Researcher: The target is profilin from Parabasalia, a member of a family of small actin-binding proteins, and the binder is a nanobody.

Target sequence: MSWTQFIDLLGTNITSAGIFRFDGESLAATKDFSITPEETVKLLDMYNKGSAFLSETFTFKGVEYSILRADSENIQMRYHSAGLMVSKCKSCFIFAYHTDRVQAQNCYEAVVHVANILRSYGY

Starting nanobody: EVQLVESGGGLVQPGGSLRLSCTASGMISDKYIMGWYRQAPGNQRELAATITSNDRPKYADSVKGRFTISRDKNTVYLQMNSLKPEDTAVYYCHLLLFGGGFELRSYWGQGTQVTVSS

Modelled complex:
Amino acid sequence: MSWTQFIDLLGTNITSAGIFRFDGESLAATKDFSITPEETVKLLDMYNKGSAFLSETFTFKGVEYSILRADSENIQMRYHSAGLMVSKCKSCFIFAYHTDRVQAQNCYEAVVHVANILRSYGY
Amino acid sequence: EVQLVESGGGLVQPGGSLRLSCTASGMISDKYIMGWYRQAPGNQRELAATITSNDRPKYADSVKGRFTISRDKNTVYLQMNSLKPEDTAVYYCHLLLFGGGFELRSYWGQGTQVTVSS
């Protein structure tokens, strides 16, 4: 319940999102938004591989996304005009999805904004 | 014990202004997010504006440019300008208090009525 306030802070520049511990436990999520253990392992492994991972893809709910950019904190992915945005904090990560009705840069900025709040409080 | 005291609601004509305030007492941490949610009859409670203890504000799209949130220590203010009938709601002060770890403490005020009507 208390973690759902961070979903509220993401605003309208996401379609679905969640905040997860590194073991995949959900702290908060929008309706029906979840990740599998396999997806969690893959996401976290992408941060360990650095730029070598940019030629790979990430499959989520049967859709294969291309990696647009990645750094130590943020990974942005695309399938046509829809996308995924992940921001990794010290002890949790935010994972968001947007449809073509949302601009990718706006989703990116919304997720980074909330992630920075979490980082500033030690998460 | 944490308590939230809200004030500033009332009846105002369209285009008018109101200023809400909320003072938190009994907090044991200086790390928090405070702000207002609002609920009109028949609707779900929705975020209107928040501000972090390090002064990062956030606004719902429906109030951007008209509402301004600010803080002074444990008191937050919501300046509501250019009020519309659609802003009519009960406004609830909200405090999210960080104590470390993944347990967060959430506190709500009793609510204050804002009515925008001719």

Where is the site?

Modeller: It spans the target's N-terminal and C-terminal helices, including F6, L9, I117 and Y121, plus nearby strand and loop residues. Numbering runs sequentially along each chain, without an antibody scheme. All structures and outcomes here are model predictions, and experiments might disagree.

Researcher: The template is the best design so far, initially the starting nanobody. Its I28 in CDR1 has no steady target contact, while R56 in CDR2 hydrogen-bonds to the backbone of the target's N116. For I28→T + R56→I: keep, cut, or indifferent?

Modeller: Keep; predicted binding improves, and both enter the template. T28 makes no steady contact either, and I56 only grazes the target's H113. A compact hydrophobic residue may suit this helix face better than arginine, but neither mutation is tested alone.

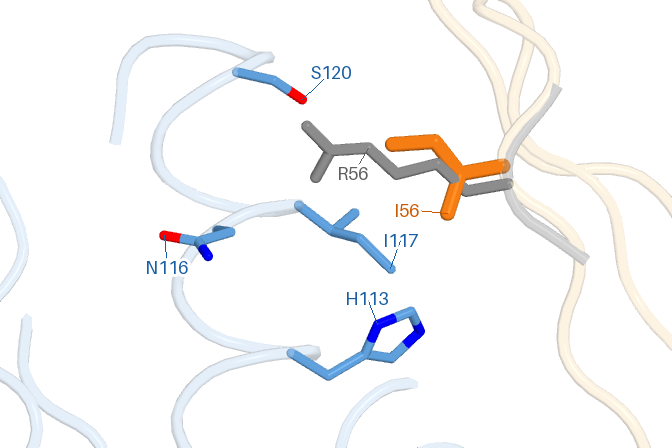
R56→I near the target's H113, N116, I117 and S120, with the old side chain gray, the new one orange and target residues blue. Only one of the repeated predictions is pictured each time, with dashes for its possible hydrogen bonds; only those that persist from model to model count as bonds in the text.

Researcher: The binder's G99, in CDR3, has no stable contact. Is binding preserved with G99→L?

Modeller: Preserved and improved, in the prediction, so L99 joins the template. It makes no stable contact itself, but the binder's L104 gains packing on the target's F6, and the S106 backbone bonds to S2. Replacing flexible glycine may steady the loop.

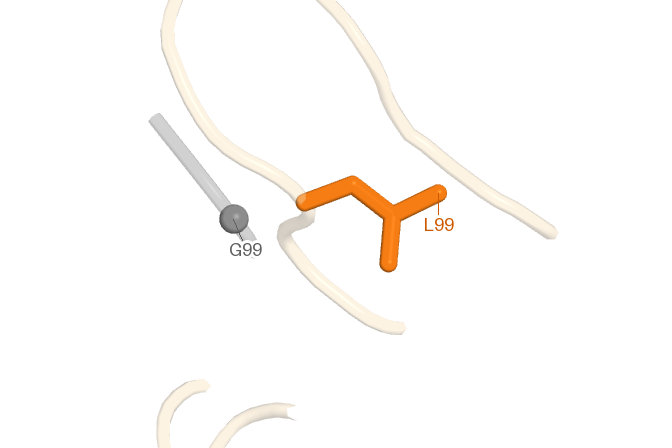
G99→L, with no target residue close enough to draw.

Researcher: R105 in CDR3 just brushes the target's S2. Does R105→K hurt binding?

Modeller: No, predicted binding is essentially unchanged, and the template stays. Lysine brushes S2 too, so these positively charged residues seem interchangeable here.

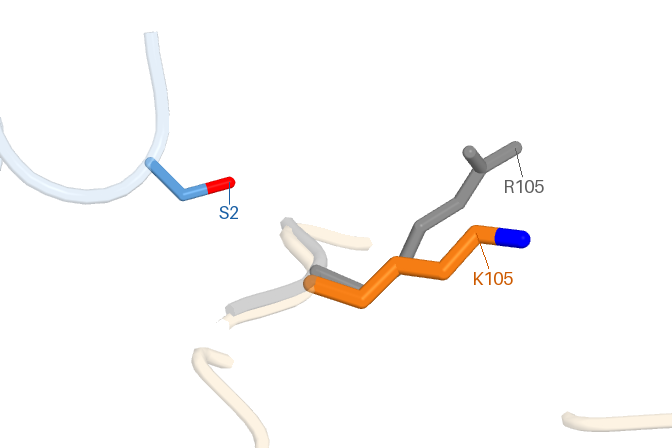
R105→K beside the target's S2.

Researcher: The binder's Y32 bonds through its backbone to the target's Y121, and L96 lies against S2, Q5 and F6. What's your call on Y32→F + L96→G?

Modeller: Cut; predicted binding worsens sharply. The model cannot place this candidate with confidence, so its contacts are unknown. Losing leucine could leave a hollow against the N-terminal helix, though Y32→F may also contribute.

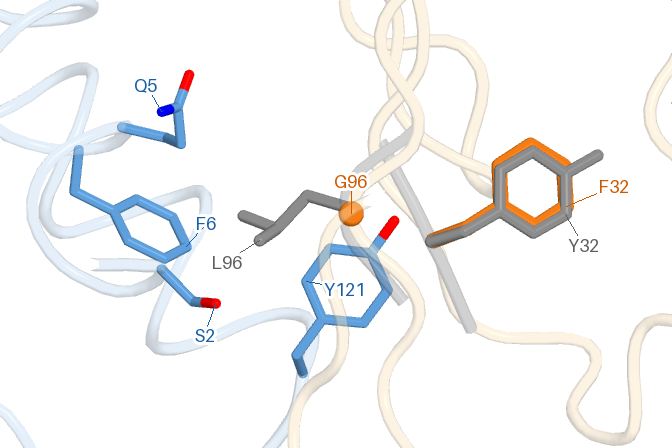
L96→G + Y32→F laid onto the template's pose, with the target's S2, Q5, F6 and Y121.

Researcher: F102 in CDR3 nestles among the target's W3, R21, L27, S91 and Y123, with a backbone bond to W3. Does binding survive Y32→F + F102→L?

Modeller: No, the model has it greatly reduced. F32 retains the Y121 bond. L102 loses L27 and gains C92, neighbouring backbone bonds to Y123 rearrange, and the binder's T52 leaves Y121. Leucine may fill the pocket less well than a flat ring, but the mutations' effects aren't separated.

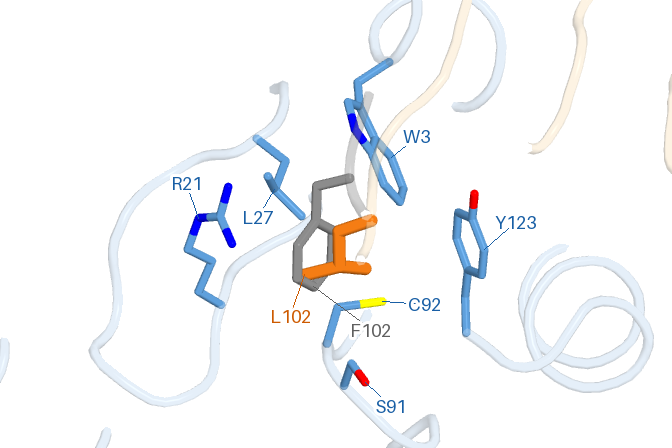
F102→L among the target's W3, R21, L27, S91, C92 and Y123.

Researcher: S53 in CDR2 hydrogen-bonds to the target's Y121 through both backbone and side chain. Is S53→Y harmful?

Modeller: Yes, it hurts predicted binding, so serine stays. Tyrosine keeps the backbone bond and trades the other for packing on Y121, which the binder's I33 now touches too. The large ring may be an awkward fit here.

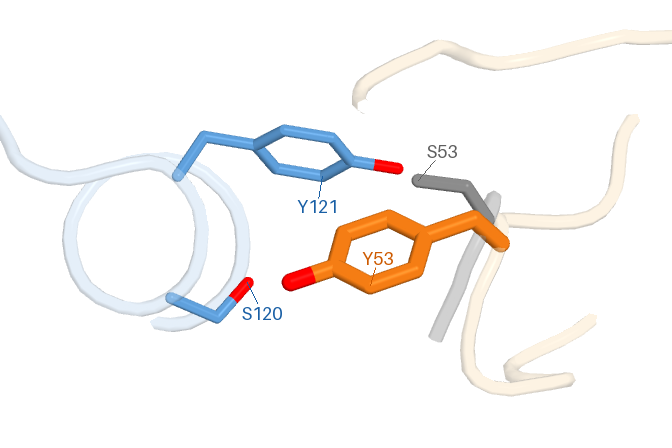
S53→Y beside the target's S120 and Y121.

Researcher: Take the binder's S53, bonded to Y121, and L96, resting on the target's S2, Q5 and F6. Keep or cut S53→L + L96→T?

Modeller: Cut; computed binding falls steeply, and no reliable pose emerges. Shorter, more polar threonine might cover F6 poorly, though this pair cannot assign the blame.

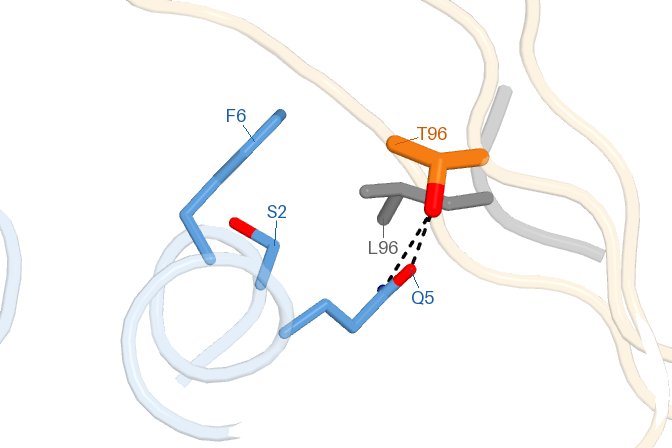
L96→T near the target's S2, Q5 and F6.

Researcher: Is binding preserved with L96→W alone, at that same patch?

Modeller: No, predicted binding is far weaker, again without a trustworthy pose. This time position 96 is responsible. Tryptophan is probably too bulky; alongside the glycine and threonine candidates, that suggests a space fitted to leucine.

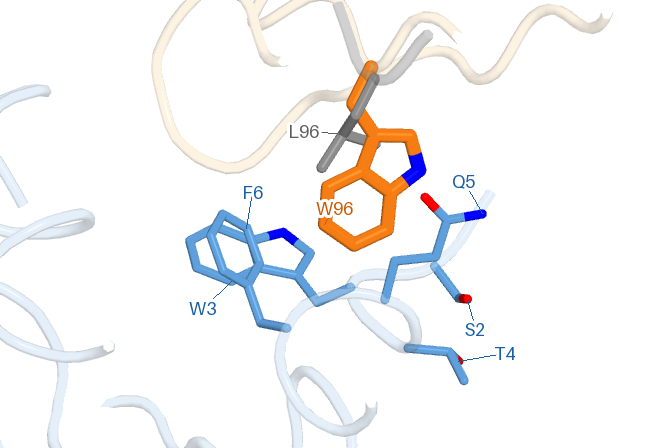
L96→W near the target's S2, W3, T4, Q5 and F6.

Researcher: Back to the binder's Y32 and its backbone bond to the target's Y121. Does Y32→L hurt?

Modeller: No, modelled binding is about level, and the template stands. The bond persists, the binder's I33 and S53 gain packing on Y121, and K58 reaches H113. A backbone contact apparently needs no ring, which casts more suspicion on the mutations paired with Y32→F, without clearing phenylalanine itself.

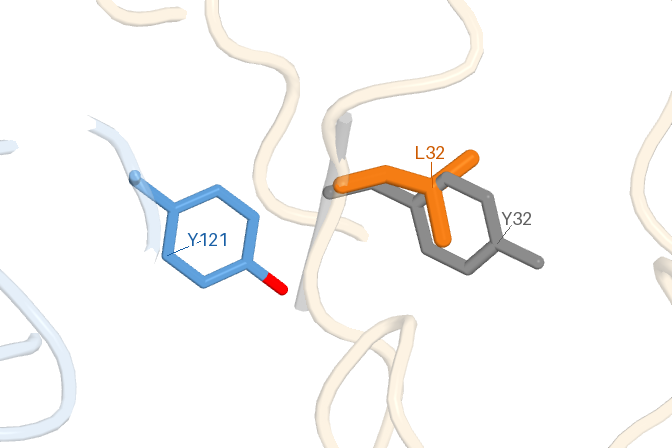
Y32→L beside the target's Y121.

Researcher: In the template, I56 now leans on the target's I117, and the S106 backbone bonds to S2. Your call on I56→Y + S106→T?

Modeller: Cut; predicted binding worsens. Y56 has no steady contact, while T106 bonds to S2 through its side chain and the binder's H94 gains a bond to Q5. Lost hydrophobic packing on I117 is a plausible cause, though either mutation could matter.

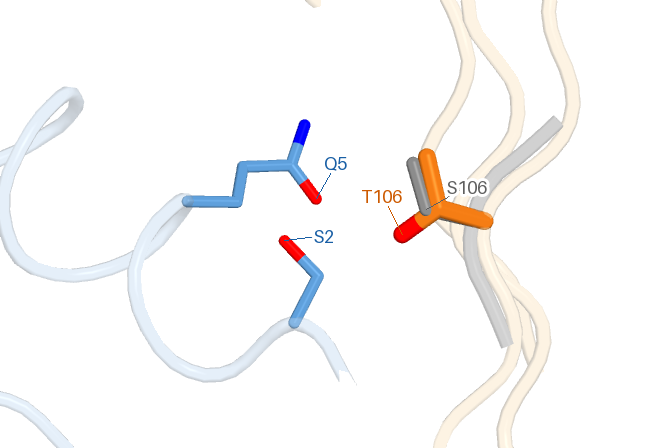
S106→T near the target's S2 and Q5.

Researcher: K31 in CDR1 rests against the target's Y121. Does binding hold with K31→R?

Modeller: Yes, it is essentially preserved in the model, and K31 stays. Arginine keeps the packing and adds a bond to the Y121 backbone, while the binder's I33 also reaches Y121. The extra bond may merely replace one with water.

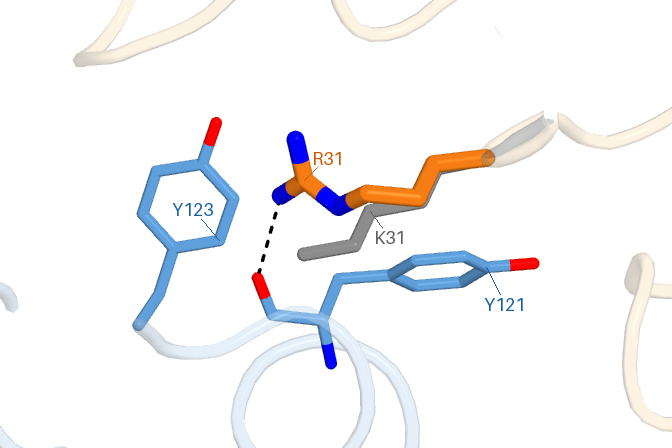
K31→R near the target's Y121 and Y123.

Researcher: The binder's K58 lies against the target's L9. Does K58→T hurt binding?

Modeller: No, it helps predicted binding greatly, and this candidate becomes the template. Threonine keeps L9 and both packs against and hydrogen-bonds to H113. The binder's P57 backbone also bonds to H113, although S106 loses its S2 bond. A short side chain with a methyl and a hydroxyl seems well matched to neighbouring leucine and histidine.

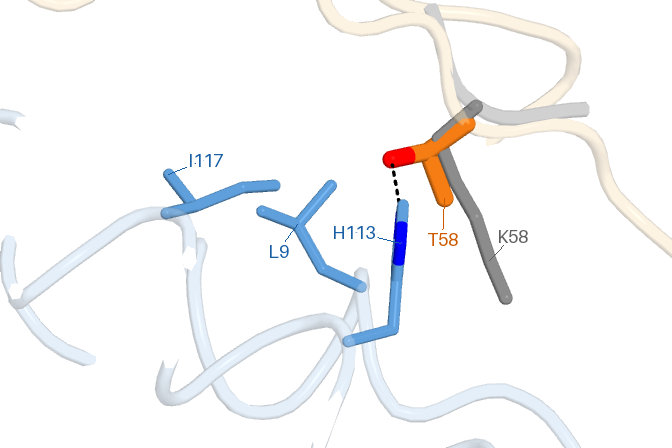
K58→T among the target's L9, H113 and I117.

Researcher: The binder's F102 occupies the pocket by the target's W3, and L104 covers S2, W3 and F6, with a backbone bond to S2. Is F102→H + L104→V a keep, a cut, or indifferent?

Modeller: Cut; binding is expected to worsen. H102 holds most pocket contacts and adds hydrogen bonds to R21 and S91. V104 touches only W3, and the binder's L96 loses S2. The new bonds probably don't repay the lost hydrophobic cover, but I can't divide the cost between the mutations.

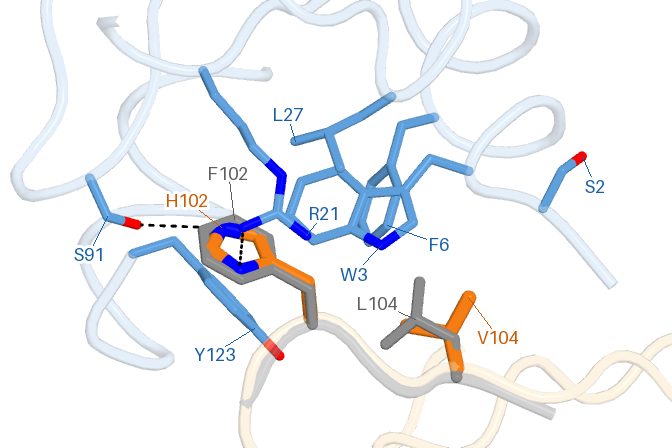
F102→H + L104→V among the target's S2, W3, F6, R21, L27, S91 and Y123.

Researcher: In CDR2, T50 contacts the target's L9, and I56 contacts I117. Is binding preserved with T50→S + I56→V?

Modeller: Yes, essentially, by prediction, so the template is unchanged. S50 only skims L9, while V56 still meets I117. The binder's P57 loses its H113 bond and S106 regains its S2 bond. These small trims may be tolerated because each residue keeps its chemical character.

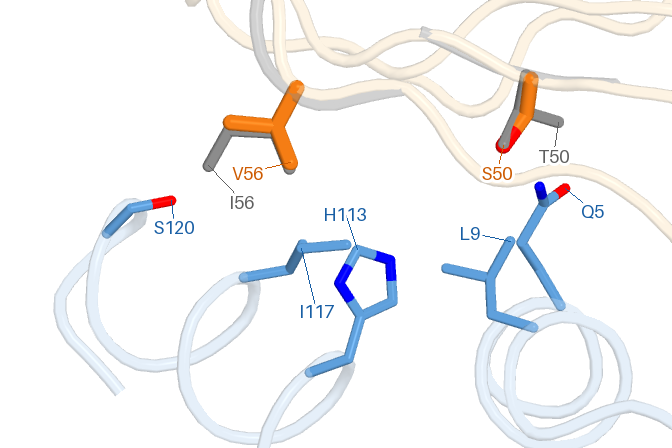
I56→V + T50→S near the target's Q5, L9, H113, I117 and S120.

Researcher: Does F102→Y, in the pocket by the target's W3, weaken binding?

Modeller: No, computed binding is much the same, and F102 remains. Tyrosine still packs against W3, R21, L27 and Y123, and hydrogen-bonds to the backbone and side chain of S91. The shared six-membered ring probably does the work, with the hydroxyl accommodated at no net gain.

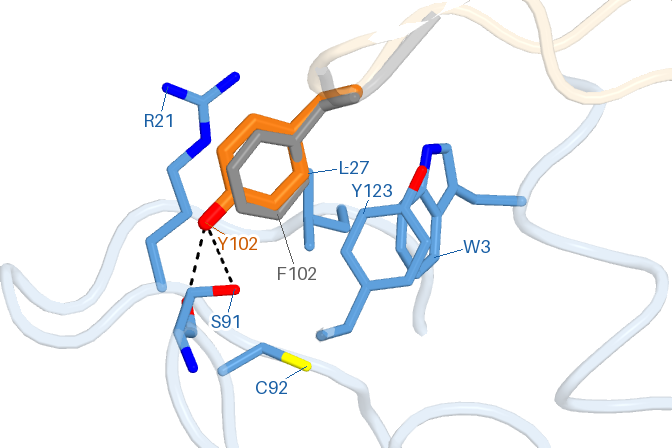
F102→Y among the target's W3, R21, L27, S91, C92 and Y123.

Researcher: N54 in CDR2 hydrogen-bonds to the target's S120. What's the call on N54→D?

Modeller: Indifferent; predicted binding is flat, and it isn't adopted. Aspartate loses the bond and hardly reaches S120, suggesting that this contact contributes little.

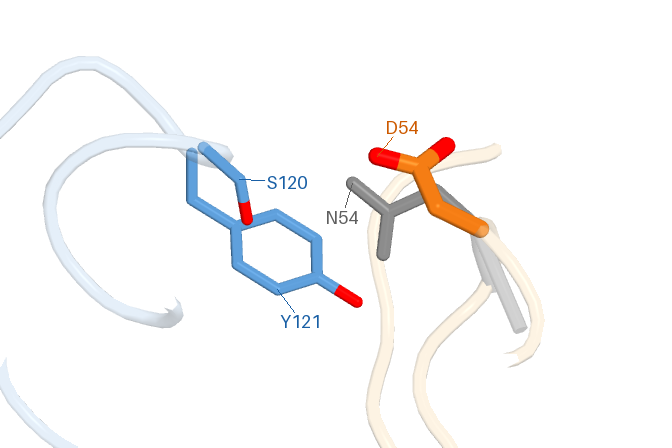
N54→D near the target's S120 and Y121.

Researcher: The binder's S53 and N54 bond to the target's Y121 and S120, respectively. Does binding hold with S53→L + N54→V?

Modeller: Yes, it is essentially preserved in the prediction, and the template stays. L53 keeps only the backbone bond, and V54 has no lasting contact. The binder's I56 leaves I117, while S106 regains its S2 bond. The serine hydroxyl thus looks dispensable, pointing to bulk as tyrosine's problem and to L96→T as the likelier trouble in the earlier pair.

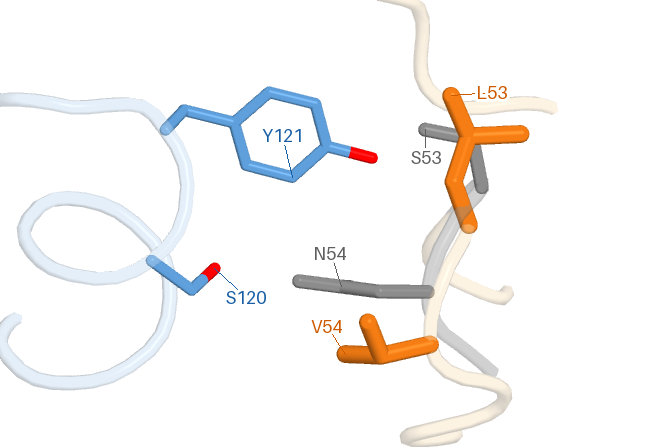
S53→L + N54→V near the target's S120 and Y121.

Researcher: The binder's T28 has no steady contact, while T58 touches the target's L9 and bonds to H113. Does T28→K + T58→K hurt?

Modeller: Yes, predicted binding drops sharply, so both threonines stay. K28 makes no steady contact, K58 touches only L9, and the binder's P57 loses H113. Position 58 is the likely cause, since this reverses a mutation that helped on its own.

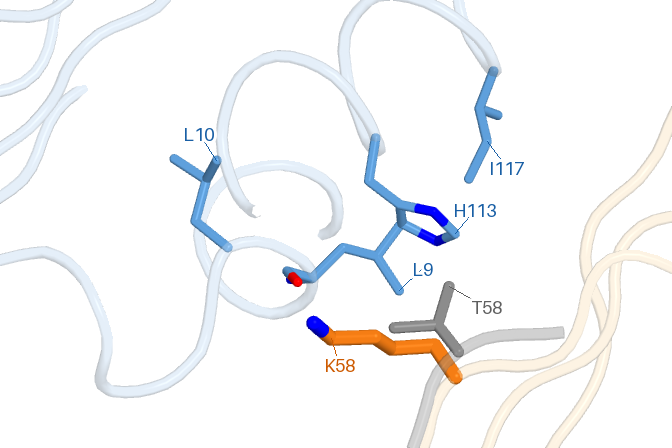
T58→K among the target's L9, L10, H113 and I117.

Researcher: Which design is best overall?

Modeller: The template carrying I28→T + R56→I + K58→T + G99→L. Its predicted binding is far better than the starting nanobody's, and its modelled interface is confident.

Final sequence: EVQLVESGGGLVQPGGSLRLSCTASGMTSDKYIMGWYRQAPGNQRELAATITSNDIPTYADSVKGRFTISRDKNTVYLQMNSLKPEDTAVYYCHLLLFLGGFELRSYWGQGTQVTVSS

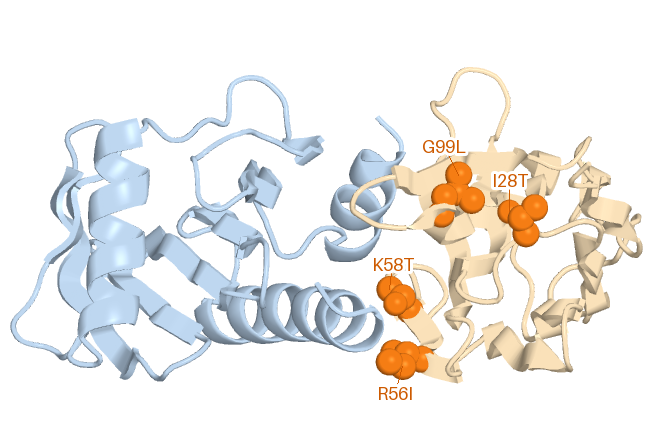
The final complex, with the target pale blue, the binder pale orange and side chains that differ from the start as orange spheres.

Researcher: What does this target want from a binder?

Modeller: The predictions favor closely fitted hydrophobic side chains in CDR3: leucine at 96 against the target's Q5 and F6, phenylalanine or tyrosine at 102 by W3, and probably leucine at 104. Leucine also beats glycine at 99, perhaps by shaping the loop. In CDR2 they favor threonine at 58, bridging the target's L9 and H113, and tentatively isoleucine or valine at 56. The binder's Y37 and F98 also make several contacts, but remain untested.

Around the target's Y121, the backbone bonds from binder positions 32 and 53 persist across different side chains, and extra hydrogen bonds at 31 or 102 bring no predicted gain. The predictions argue against tryptophan at 96, tyrosine at 53 and lysine at 58, and, on paired mutations only, against shrinking 96, 102 or 104.